Designing a minibinder against a thioredoxin-dependent peroxiredoxin

The binder covers a patch of this actinomycete peroxiredoxin made of the start of a helix, the end of a strand and several neighboring loops. Threonines, prolines and a tyrosine lie there among lysines and arginines. All structures and outcomes here are model predictions, and experiments might find otherwise.

Target sequence: MTTRLSPTDLAPEFSLPVAGGGTISSADLSGKRAIVYFYPAASTPGCTTQACDFRDSLASLQGAGFTVVGISPDPVAKLESFVTSEHLTFPLASDEDKSVATAFGAYGEKKLYGKVVTGIIRSTFVIDAEGRIELAQYNVRATGHVAKLRRDLGIDAA

Starting binder: DYAERIFREMLAEMLRQKRRFERRQGRRKARRAARKFLKYFNELRRQFLSGEIRLTEDELWSQTDDMLDVFFPD

Co-folded model of the target and the binder:
């Protein structure tokens, strides 16, 4: 049974391969606030909109003290193609077995076409410098999500 | 009304994705994808308006985004 995370919970630890080679781990995020978001599939309309919106906000988010990591079950090769085609400038990590998504509560039952299926739940987490959840958002929309997140984080006026 | 605005916005987004998809995959494939989307979109709309399902605007959009991702991939 996958439990959704709440503010103050310890964020699940992870170490995942990234587009471009190497890995990114929860230890790499320590000492800074991090935005970690889960999306179902690279090179699809919603996932592209989110990634491009994060790319376009990256300087502002980094200036406010946040790092950004996107996580999906796509293989690294597909993520590399996605990075190249959309000119993405932040790490995209590969969670092929969905174990990290499961630990975050970002993999589970959802409705698709009126049917219950199991899949990645589009979600966004903010993890503080000590590794605790500051914000956990499940079932987020693709369009407008980054703009709303900036307001929720106090980067933009409400 | 509120519900009608949400579903109208979702249809507008589908049309935008259909045009993008058409440029890559052609008119026949784009029309077929749109018909499949509309079948499920109309059922979602029916369930929501009847009260059979209760979802926030963000949750409705999350399901719609997933449908668009399935029917109009890059």
């Amino acid at each position: 049974m996958t439990t959704r995370l709440s503010p103050t919970d310890l964020a699940p630890e992870f170490s995942l391969p990234v587009a471009g080679g190497g890995t990114i781990s929860s230890a790499d995020l320590s000492g800074k606030r991090a935005i970690v978001y889960f999306y179902p599939a690279a090179s699809t309309p919603g996932c592209t909109t989110q990634a491009c919106d994060f790319r376009d906000s990256l300087a502002s988010l980094q200036g406010a003290g946040f790092t950004v990591v996107g996580i999906s079950p796509d293989p690294v090769a597909k993520l590399e193609s996605f990075v190249t085609s959309e000119h993405l400038t932040f790490p995209l990590a590969s969670d092929e077995d969905k174990s990290v998504a499961t630990a975050f509560g970002a993999y589970g039952e959802k409705k698709l076409y009126g049917k219950v299926v199991t899949g990645i739940i589009r979600s966004t987490f903010v993890i503080d410098a000590e590794g605790r959840i500051e914000l956990a958002q499940y079932n987020v929309r693709a369009t407008g999500h980054v703009a709303k997140l900036r307001r929720d984080l106090g980067i933009d006026a409400a | 009304d509120y519900a009608e605005r949400i579903f109208r916005e979702m249809l507008a987004e589908m049309l935008r994705q259909k045009r993008r998809f058409e440029r890559r995959q052609g008119r026949r494939k784009a029309r077929r994808a749109a018909r499949k989307f509309l079948k499920y979109f109309n059922e979602l709309r029916r369930q929501f308006l009847s009260g059979e399902i209760r979802l926030t605007e963000d949750e409705l959009w999350s399901q719609t985004d997933d449908m668009l991702d399935v029917f109009f991939p890059d």

The binder has 74 residues and meets the target mainly through its third helix. Each step alters the running best, initially the starting binder, and is compared with it. Substituted residues always belong to the binder, and the residues they contact belong to the target.

What happens with valine in place of Tyr40, which rests on the target's Tyr113, and aspartate in place of Gln63, which lies against Lys111? The predicted effect is negative. Val40 still meets Tyr113, while Asp63 shifts to Leu112 and hydrogen-bonds to the backbone of Tyr113 and Gly114. These added bonds do not explain the decline, and the starting binder stays.

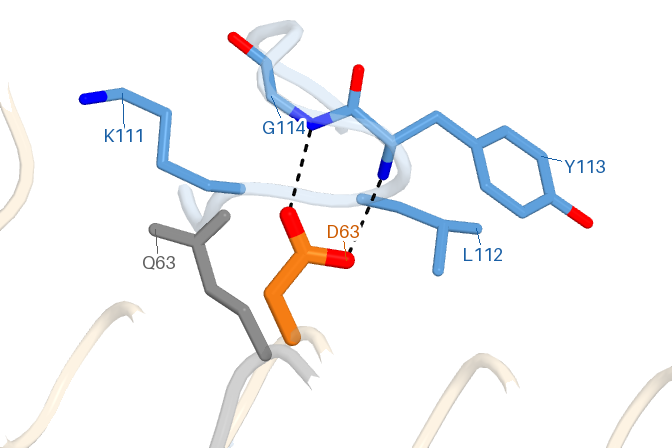
Aspartate in place of Gln63 near target Lys111, Leu112, Tyr113 and Gly114, with the old side chain gray, the new one orange and the target's residues blue. Each close-up shows one of several predicted models, with close polar atoms joined by dashes; a bond that most other predictions lack is treated as absent in the text.

Trp61 leans on Arg141, Asp66 forms salt bridges with Lys110 and Arg122, and Val70 touches Tyr113. How do phenylalanine, asparagine and alanine fare in their respective places? Predicted binding is reduced. Phe61 still reaches Arg141, but neutral Asn66 loses both salt bridges and small Ala70 has no lasting contact. Either loss could be responsible.

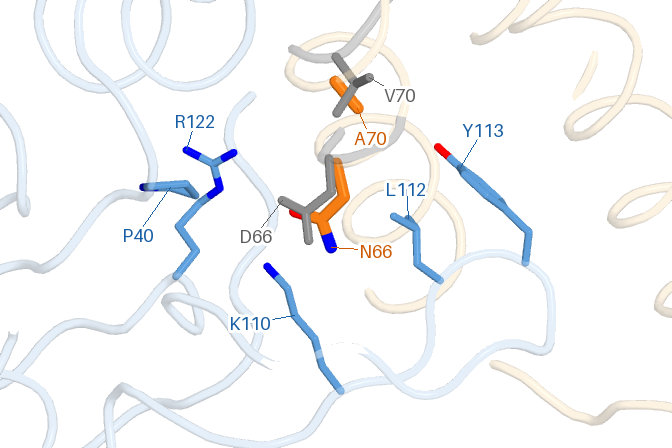
Asparagine in place of Asp66 and alanine in place of Val70, with target Lys110, Tyr113 and Arg122.

Asp65 hydrogen-bonds to the backbone of Ala142, Asp69 bonds to Thr44, the Gly46 backbone and Arg122, and Phe72 grazes Pro45. What follows from proline in place of Asp65, leucine in place of Asp69 and serine in place of Phe72? The trio is predicted to destabilize the complex. The binder repositions, with Pro65 on Leu112 and Tyr113, Leu69 hardly engaged and Ser72 free. The lost carboxylates probably helped fix its orientation.

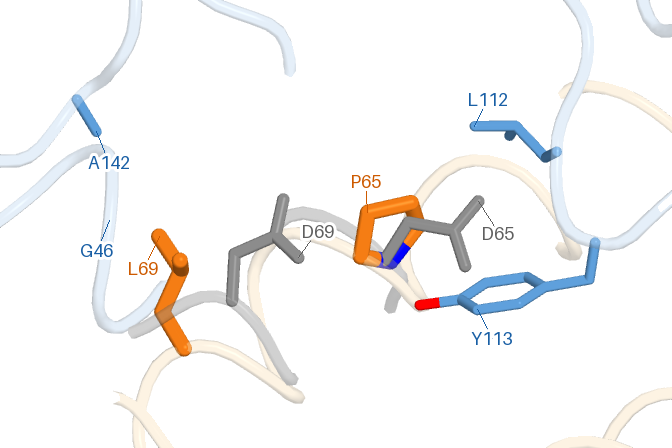
Leucine in place of Asp69 and proline in place of Asp65 near target Gly46, Leu112, Tyr113 and Ala142, with the old binder laid onto the new pose.

Consider aspartate in place of Glu59, which has no regular partner, glutamine in place of Trp61, on Arg141, and leucine in place of Val70, on Tyr113. What results? The predicted effect is negative. Gln61 keeps the arginine contact, but Leu70 only brushes Leu112, and the binder's Asp74 loses a backbone bond to Ser43. Valine's compact shape may fit better than either alanine or leucine.

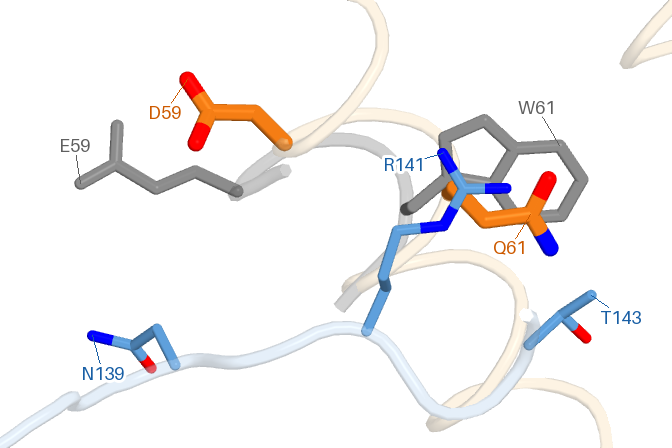
Glutamine in place of Trp61 and aspartate in place of Glu59, with target Asn139, Arg141 and Thr143.

What about methionine in place of Gln17, which sits on Pro45, and tryptophan in place of Met67, which sits on Tyr113? Predicted binding is greatly reduced, with no reliable placement of the binder. The bulky indole may crowd Leu112 and Tyr113, though the loss of Gln17 could also matter.

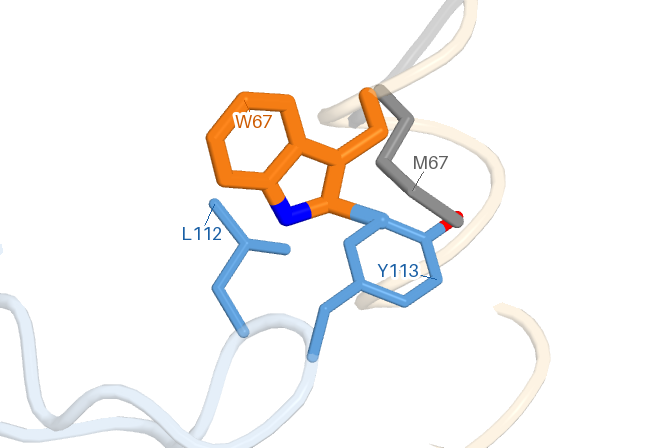
Tryptophan in place of Met67 beside target Leu112 and Tyr113.

Neither Arg16 nor Arg20 contacts the target consistently. What does glutamate in place of each do? The pair is predicted to destabilize the complex severely, leaving its arrangement uncertain. Contacts offer no explanation, but two charge reversals a helical turn apart might disturb the binder's own fold.

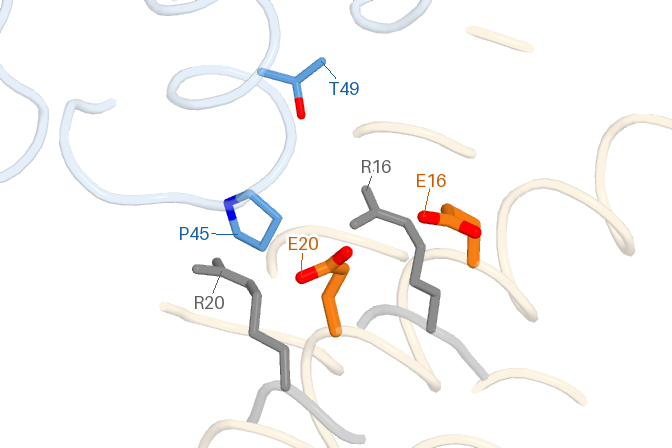
Glutamates in place of Arg20 and Arg16, with target Pro45 and Thr49.

Lys36 has no stable partner, while Tyr40 and Met67 both press on Tyr113. What comes of leucine in place of Lys36, glycine in place of Tyr40 and leucine in place of Met67? Predicted binding is improved, and this becomes the running best. Leu67 covers both Leu112 and Tyr113, Gly40 only skims the tyrosine, and Leu36 stays clear. The binder's Ser62 also gains a hydrogen bond to the Asn139 backbone. Less bulk around the tyrosine may let the third helix settle, though no substitution can be credited alone.

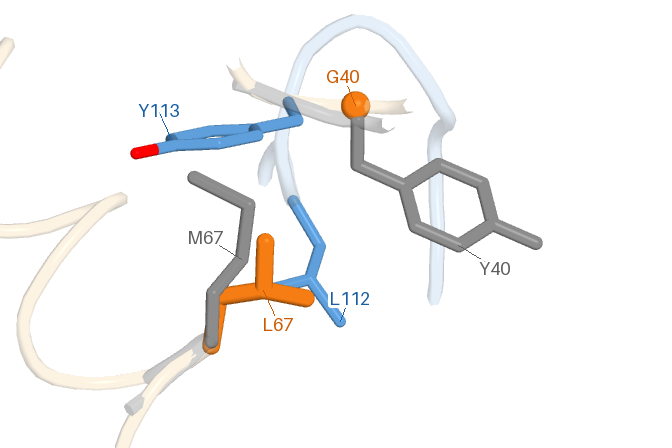
Leucine in place of Met67 and glycine in place of Tyr40, beside target Leu112 and Tyr113.

In this design Asp58 pairs with Arg141, and Gln63 touches Lys111 and Tyr113, bonding to the latter's backbone. How does it respond to proline in place of Asp58 and isoleucine in place of Gln63? The predicted effect is strongly negative, and no dependable pose emerges. Neither new side chain can make those polar interactions, which may be why.

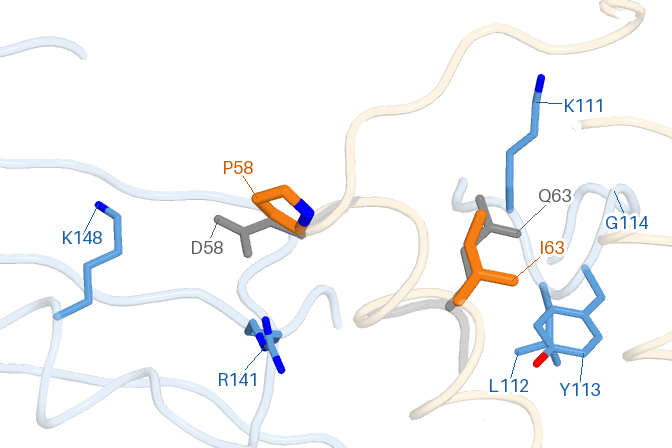
Isoleucine in place of Gln63 and proline in place of Asp58 near target Lys111, Tyr113 and Arg141, with the variant laid onto the earlier pose.

Glu57 grazes Arg141, Asp58 forms a salt bridge with it, and Asp74 bonds to Ser43 backbone to backbone. What if arginine goes in place of Glu57 and glutamate in place of both aspartates? Predicted binding falls sharply, and the binder's position becomes uncertain. Repulsion between the new arginine and the target's Arg141 is one plausible cause.

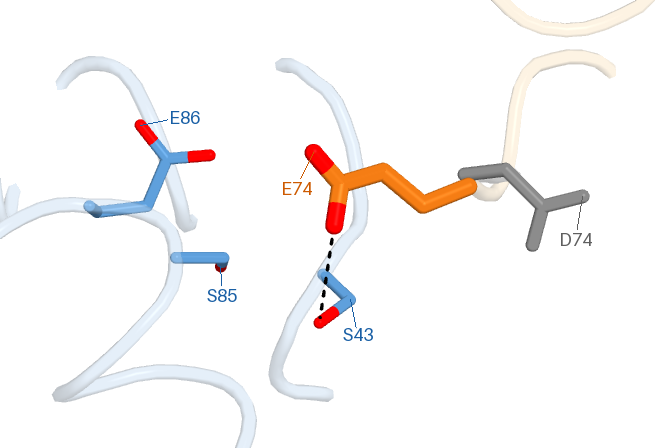
Glutamate in place of Asp74 near target Ser43, Ser85 and Glu86.

Leu44 rests on Tyr113, Asp58 pairs with Arg141, and Ser62 bonds to the Asn139 backbone. What do phenylalanine, asparagine and methionine do in their respective places? They are predicted to destabilize the complex greatly, and no trustworthy structure results. Removing a charge and a hydroxyl while adding bulk may spoil the fit.

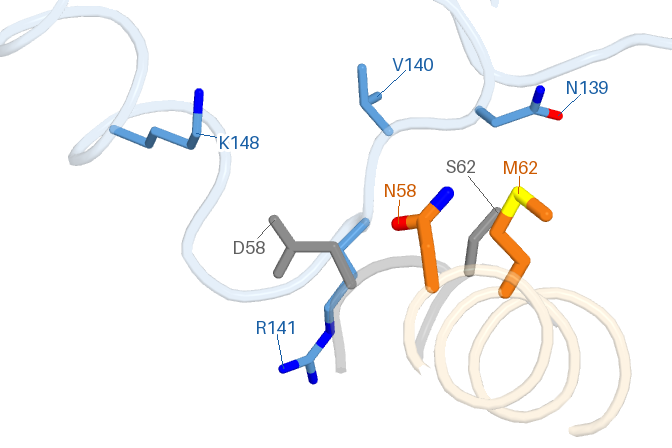
Methionine in place of Ser62 and asparagine in place of Asp58, with target Asn139, Val140, Arg141 and Lys148.

Gln63 contacts Lys111 and Tyr113, Leu68 lightly meets Pro45, and Phe71 has no regular partner. Where does arginine in place of Gln63, with alanine in place of both Leu68 and Phe71, lead? The predicted effect is positive, giving a new running best. The new side chains make only faint contact, but elsewhere the binder's Leu36 reaches Tyr113, Trp61 reaches Thr143, and the Leu67 backbone hydrogen-bonds to Tyr113. Its Leu44 and Thr64 let go of that tyrosine. The gain may come from reseating the helices.

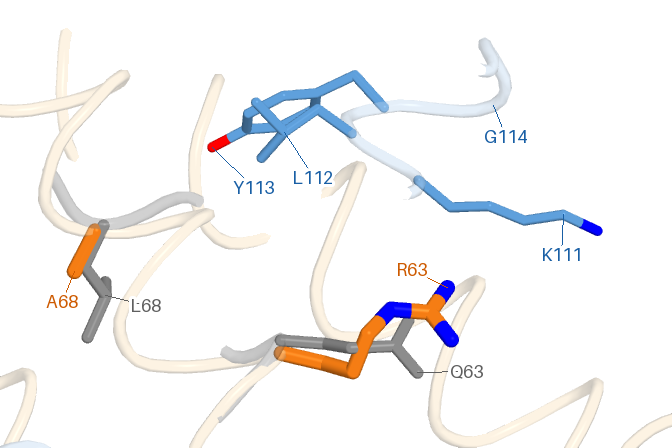
Arginine in place of Gln63 and alanine in place of Leu68, with target Lys111, Leu112, Tyr113 and Gly114.

Leu36 now lies on Tyr113, Arg63 brushes Lys111, and Phe72 sits on Pro45. What is the effect of methionine, glutamate and tyrosine in their respective places? Predicted binding is much reduced. The binder moves, Glu63 bonds to Thr44, and the other two lose contact. Like the earlier aspartate, an acid at binder position 63 may favor competing hydrogen bonds.

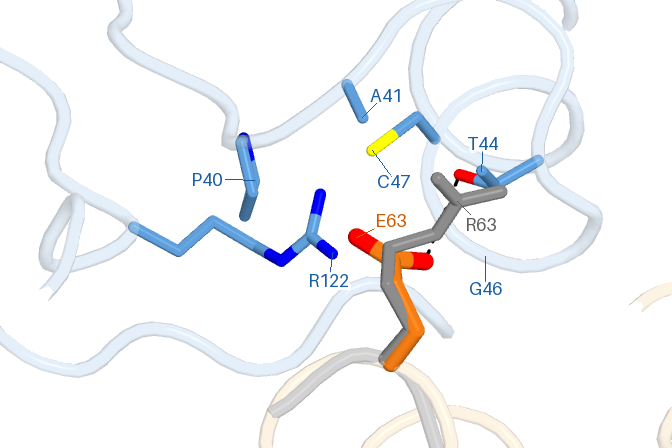
Glutamate in place of Arg63 near target Thr44, Gly46 and Arg122, with the old binder laid onto the new pose.

How about alanine in place of Met14, which has no lasting contact, and glycine in place of Leu36, on Tyr113? The pair is predicted to stabilize the complex and is carried forward. Ala14 stays clear and Gly36 just skims the tyrosine. The binder's Glu57 takes over the Arg141 salt bridge from Asp58, Ser62 settles on Asn139 and Arg63 on Lys111, while Phe72 loosens from Pro45. Again, smaller side chains seem to let others adjust.

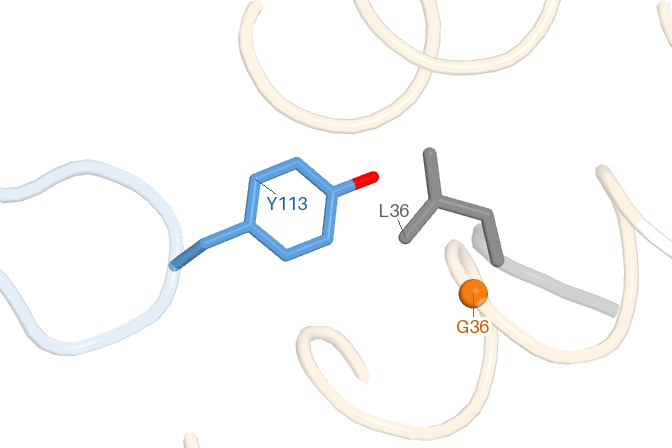
Glycine in place of Leu36 beside target Tyr113.

With Glu57 paired to Arg141, Val70 on Leu112 and Tyr113, and Asp74 on Ser43, what do arginine, alanine and glutamate do in their respective places? The predicted effect is very negative. In a changed pose, Arg57 sits near the like-charged Lys115, Ala70 meets Pro45 and Glu74 grazes Arg141. Losing holds at both ends of the third helix probably lets it move.

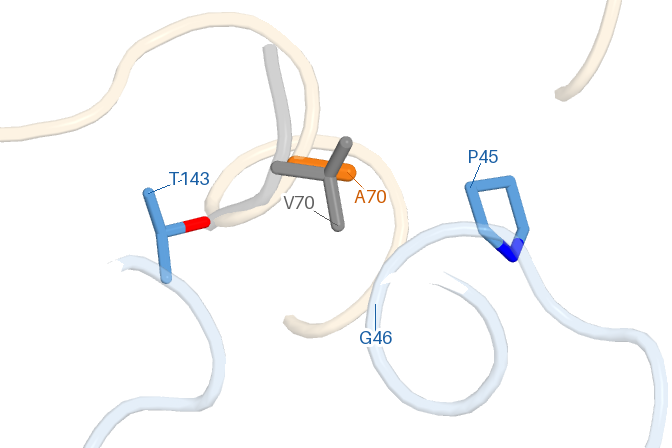
Alanine in place of Val70 near target Pro45, Gly46 and Thr143, with the old binder laid onto the new pose.

What follows from serine in place of Gly36, which skims Tyr113, and isoleucine in place of Arg63, which lies along Lys111? Predicted binding drops steeply. The binder docks differently, with Ser36 free and Ile63 on Pro40. Both isoleucine variants fare badly, suggesting that this position suits a long, polar side chain.

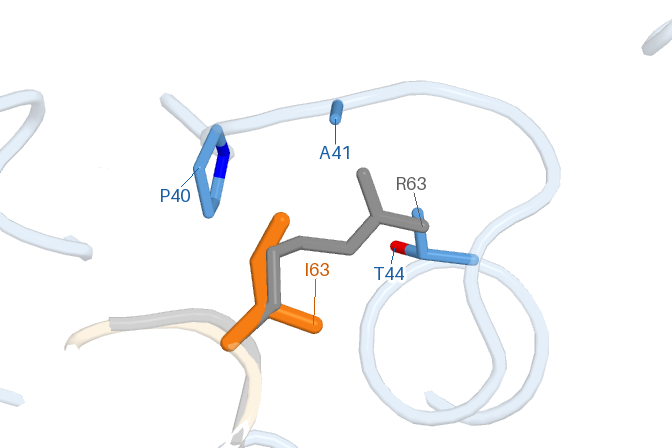
Isoleucine in place of Arg63 near target Pro40, Ala41 and Thr44, with the old binder laid onto the new pose.

Gln17 rests on Pro45, and Asp69 links Thr44, Gly46 and Arg122. What happens with asparagine in place of Gln17 and tyrosine in place of Asp69? This is predicted to destabilize the complex heavily, with no clear docking position. A large neutral ring probably cannot replace a carboxylate that accepts hydrogen bonds and balances an arginine.

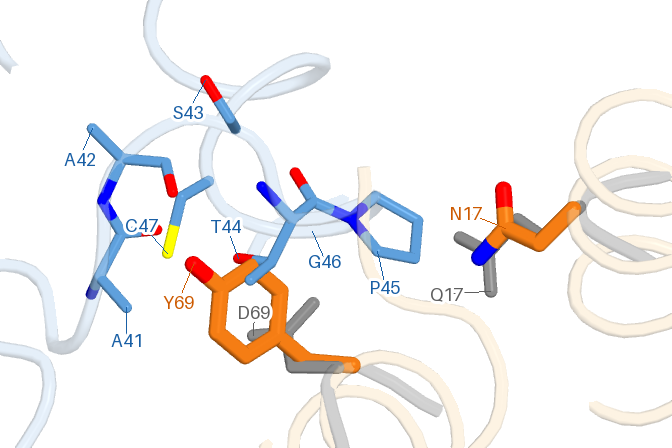
Tyrosine in place of Asp69 and asparagine in place of Gln17 near target Thr44, Pro45 and Gly46, with the variant laid onto the earlier pose.

Lys18 has no consistent contact, and Ala68 only brushes Pro45. How do tyrosine in place of Lys18 and glycine in place of Ala68 fare? The predicted effect is strongly negative. The pose changes, and neither new residue engages the target. Contacts explain little, though flexible glycine may weaken the main binding helix.

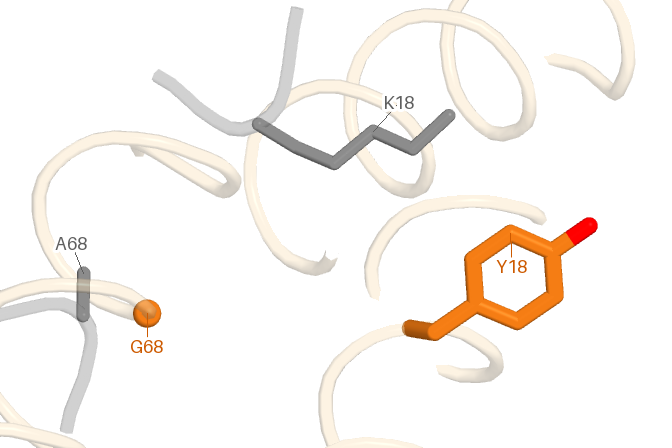
Glycine in place of Ala68 and tyrosine in place of Lys18, with no target residue close enough to draw.

Asp69 holds Thr44, Gly46 and Arg122, Phe72 grazes Pro45, and Asp74 meets Ser43 near the like-charged Glu86. What do isoleucine, methionine and glutamate bring in their respective places? Predicted binding is greatly reduced, and the binder cannot be placed reliably. Like leucine and tyrosine, isoleucine lacks the charge of Asp69, a likely contributor.

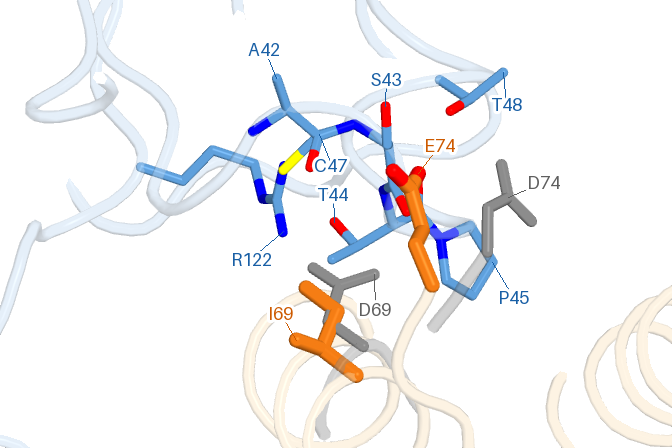
Isoleucine in place of Asp69 and glutamate in place of Asp74 near target Ser43, Thr44 and Arg122, with the variant laid onto the earlier pose.

The best design overall carries Ala14, Gly36, Gly40, Arg63, Leu67, Ala68 and Ala71. Its predicted binding is far better than the starting binder's, and its interface is modelled with confidence.

Final binder: DYAERIFREMLAEALRQKRRFERRQGRRKARRAARGFLKGFNELRRQFLSGEIRLTEDELWSRTDDLADVAFPD

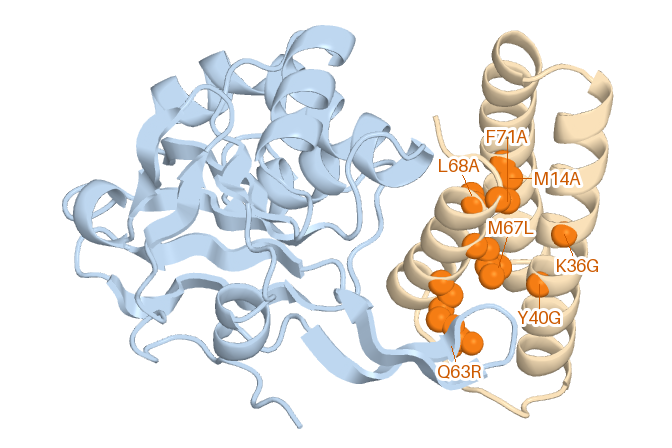
The final complex, with the target pale blue, the binder pale orange and side chains that differ from the start as orange spheres.

Every step combines substitutions, so preferences at single positions are inferences. The predictions favor an acidic third helix: binder Glu57 for target Arg141, Asp58 for Lys148, Asp65 for the Ala142 backbone, Asp66 for Lys110 and Arg122, and Asp69 for Thr44, Gly46 and Arg122. They favor binder Leu67 and Val70 against the target's Leu112 and Tyr113 patch, with little bulk at binder positions 36, 40, 68 and 71. Binder Trp61 on Arg141 and Thr143, Ser62 by Asn139 and Val140, Arg63 on Lys111, Gln17 on Pro45 and Asp74 at Ser43 complete the interface.

The predictions argue against removing or reversing the interface's negative charges, crowding the target's Tyr113, and reversing the binder's Arg16 and Arg20. They also disfavor an acid or isoleucine at binder position 63 and glycine at 68.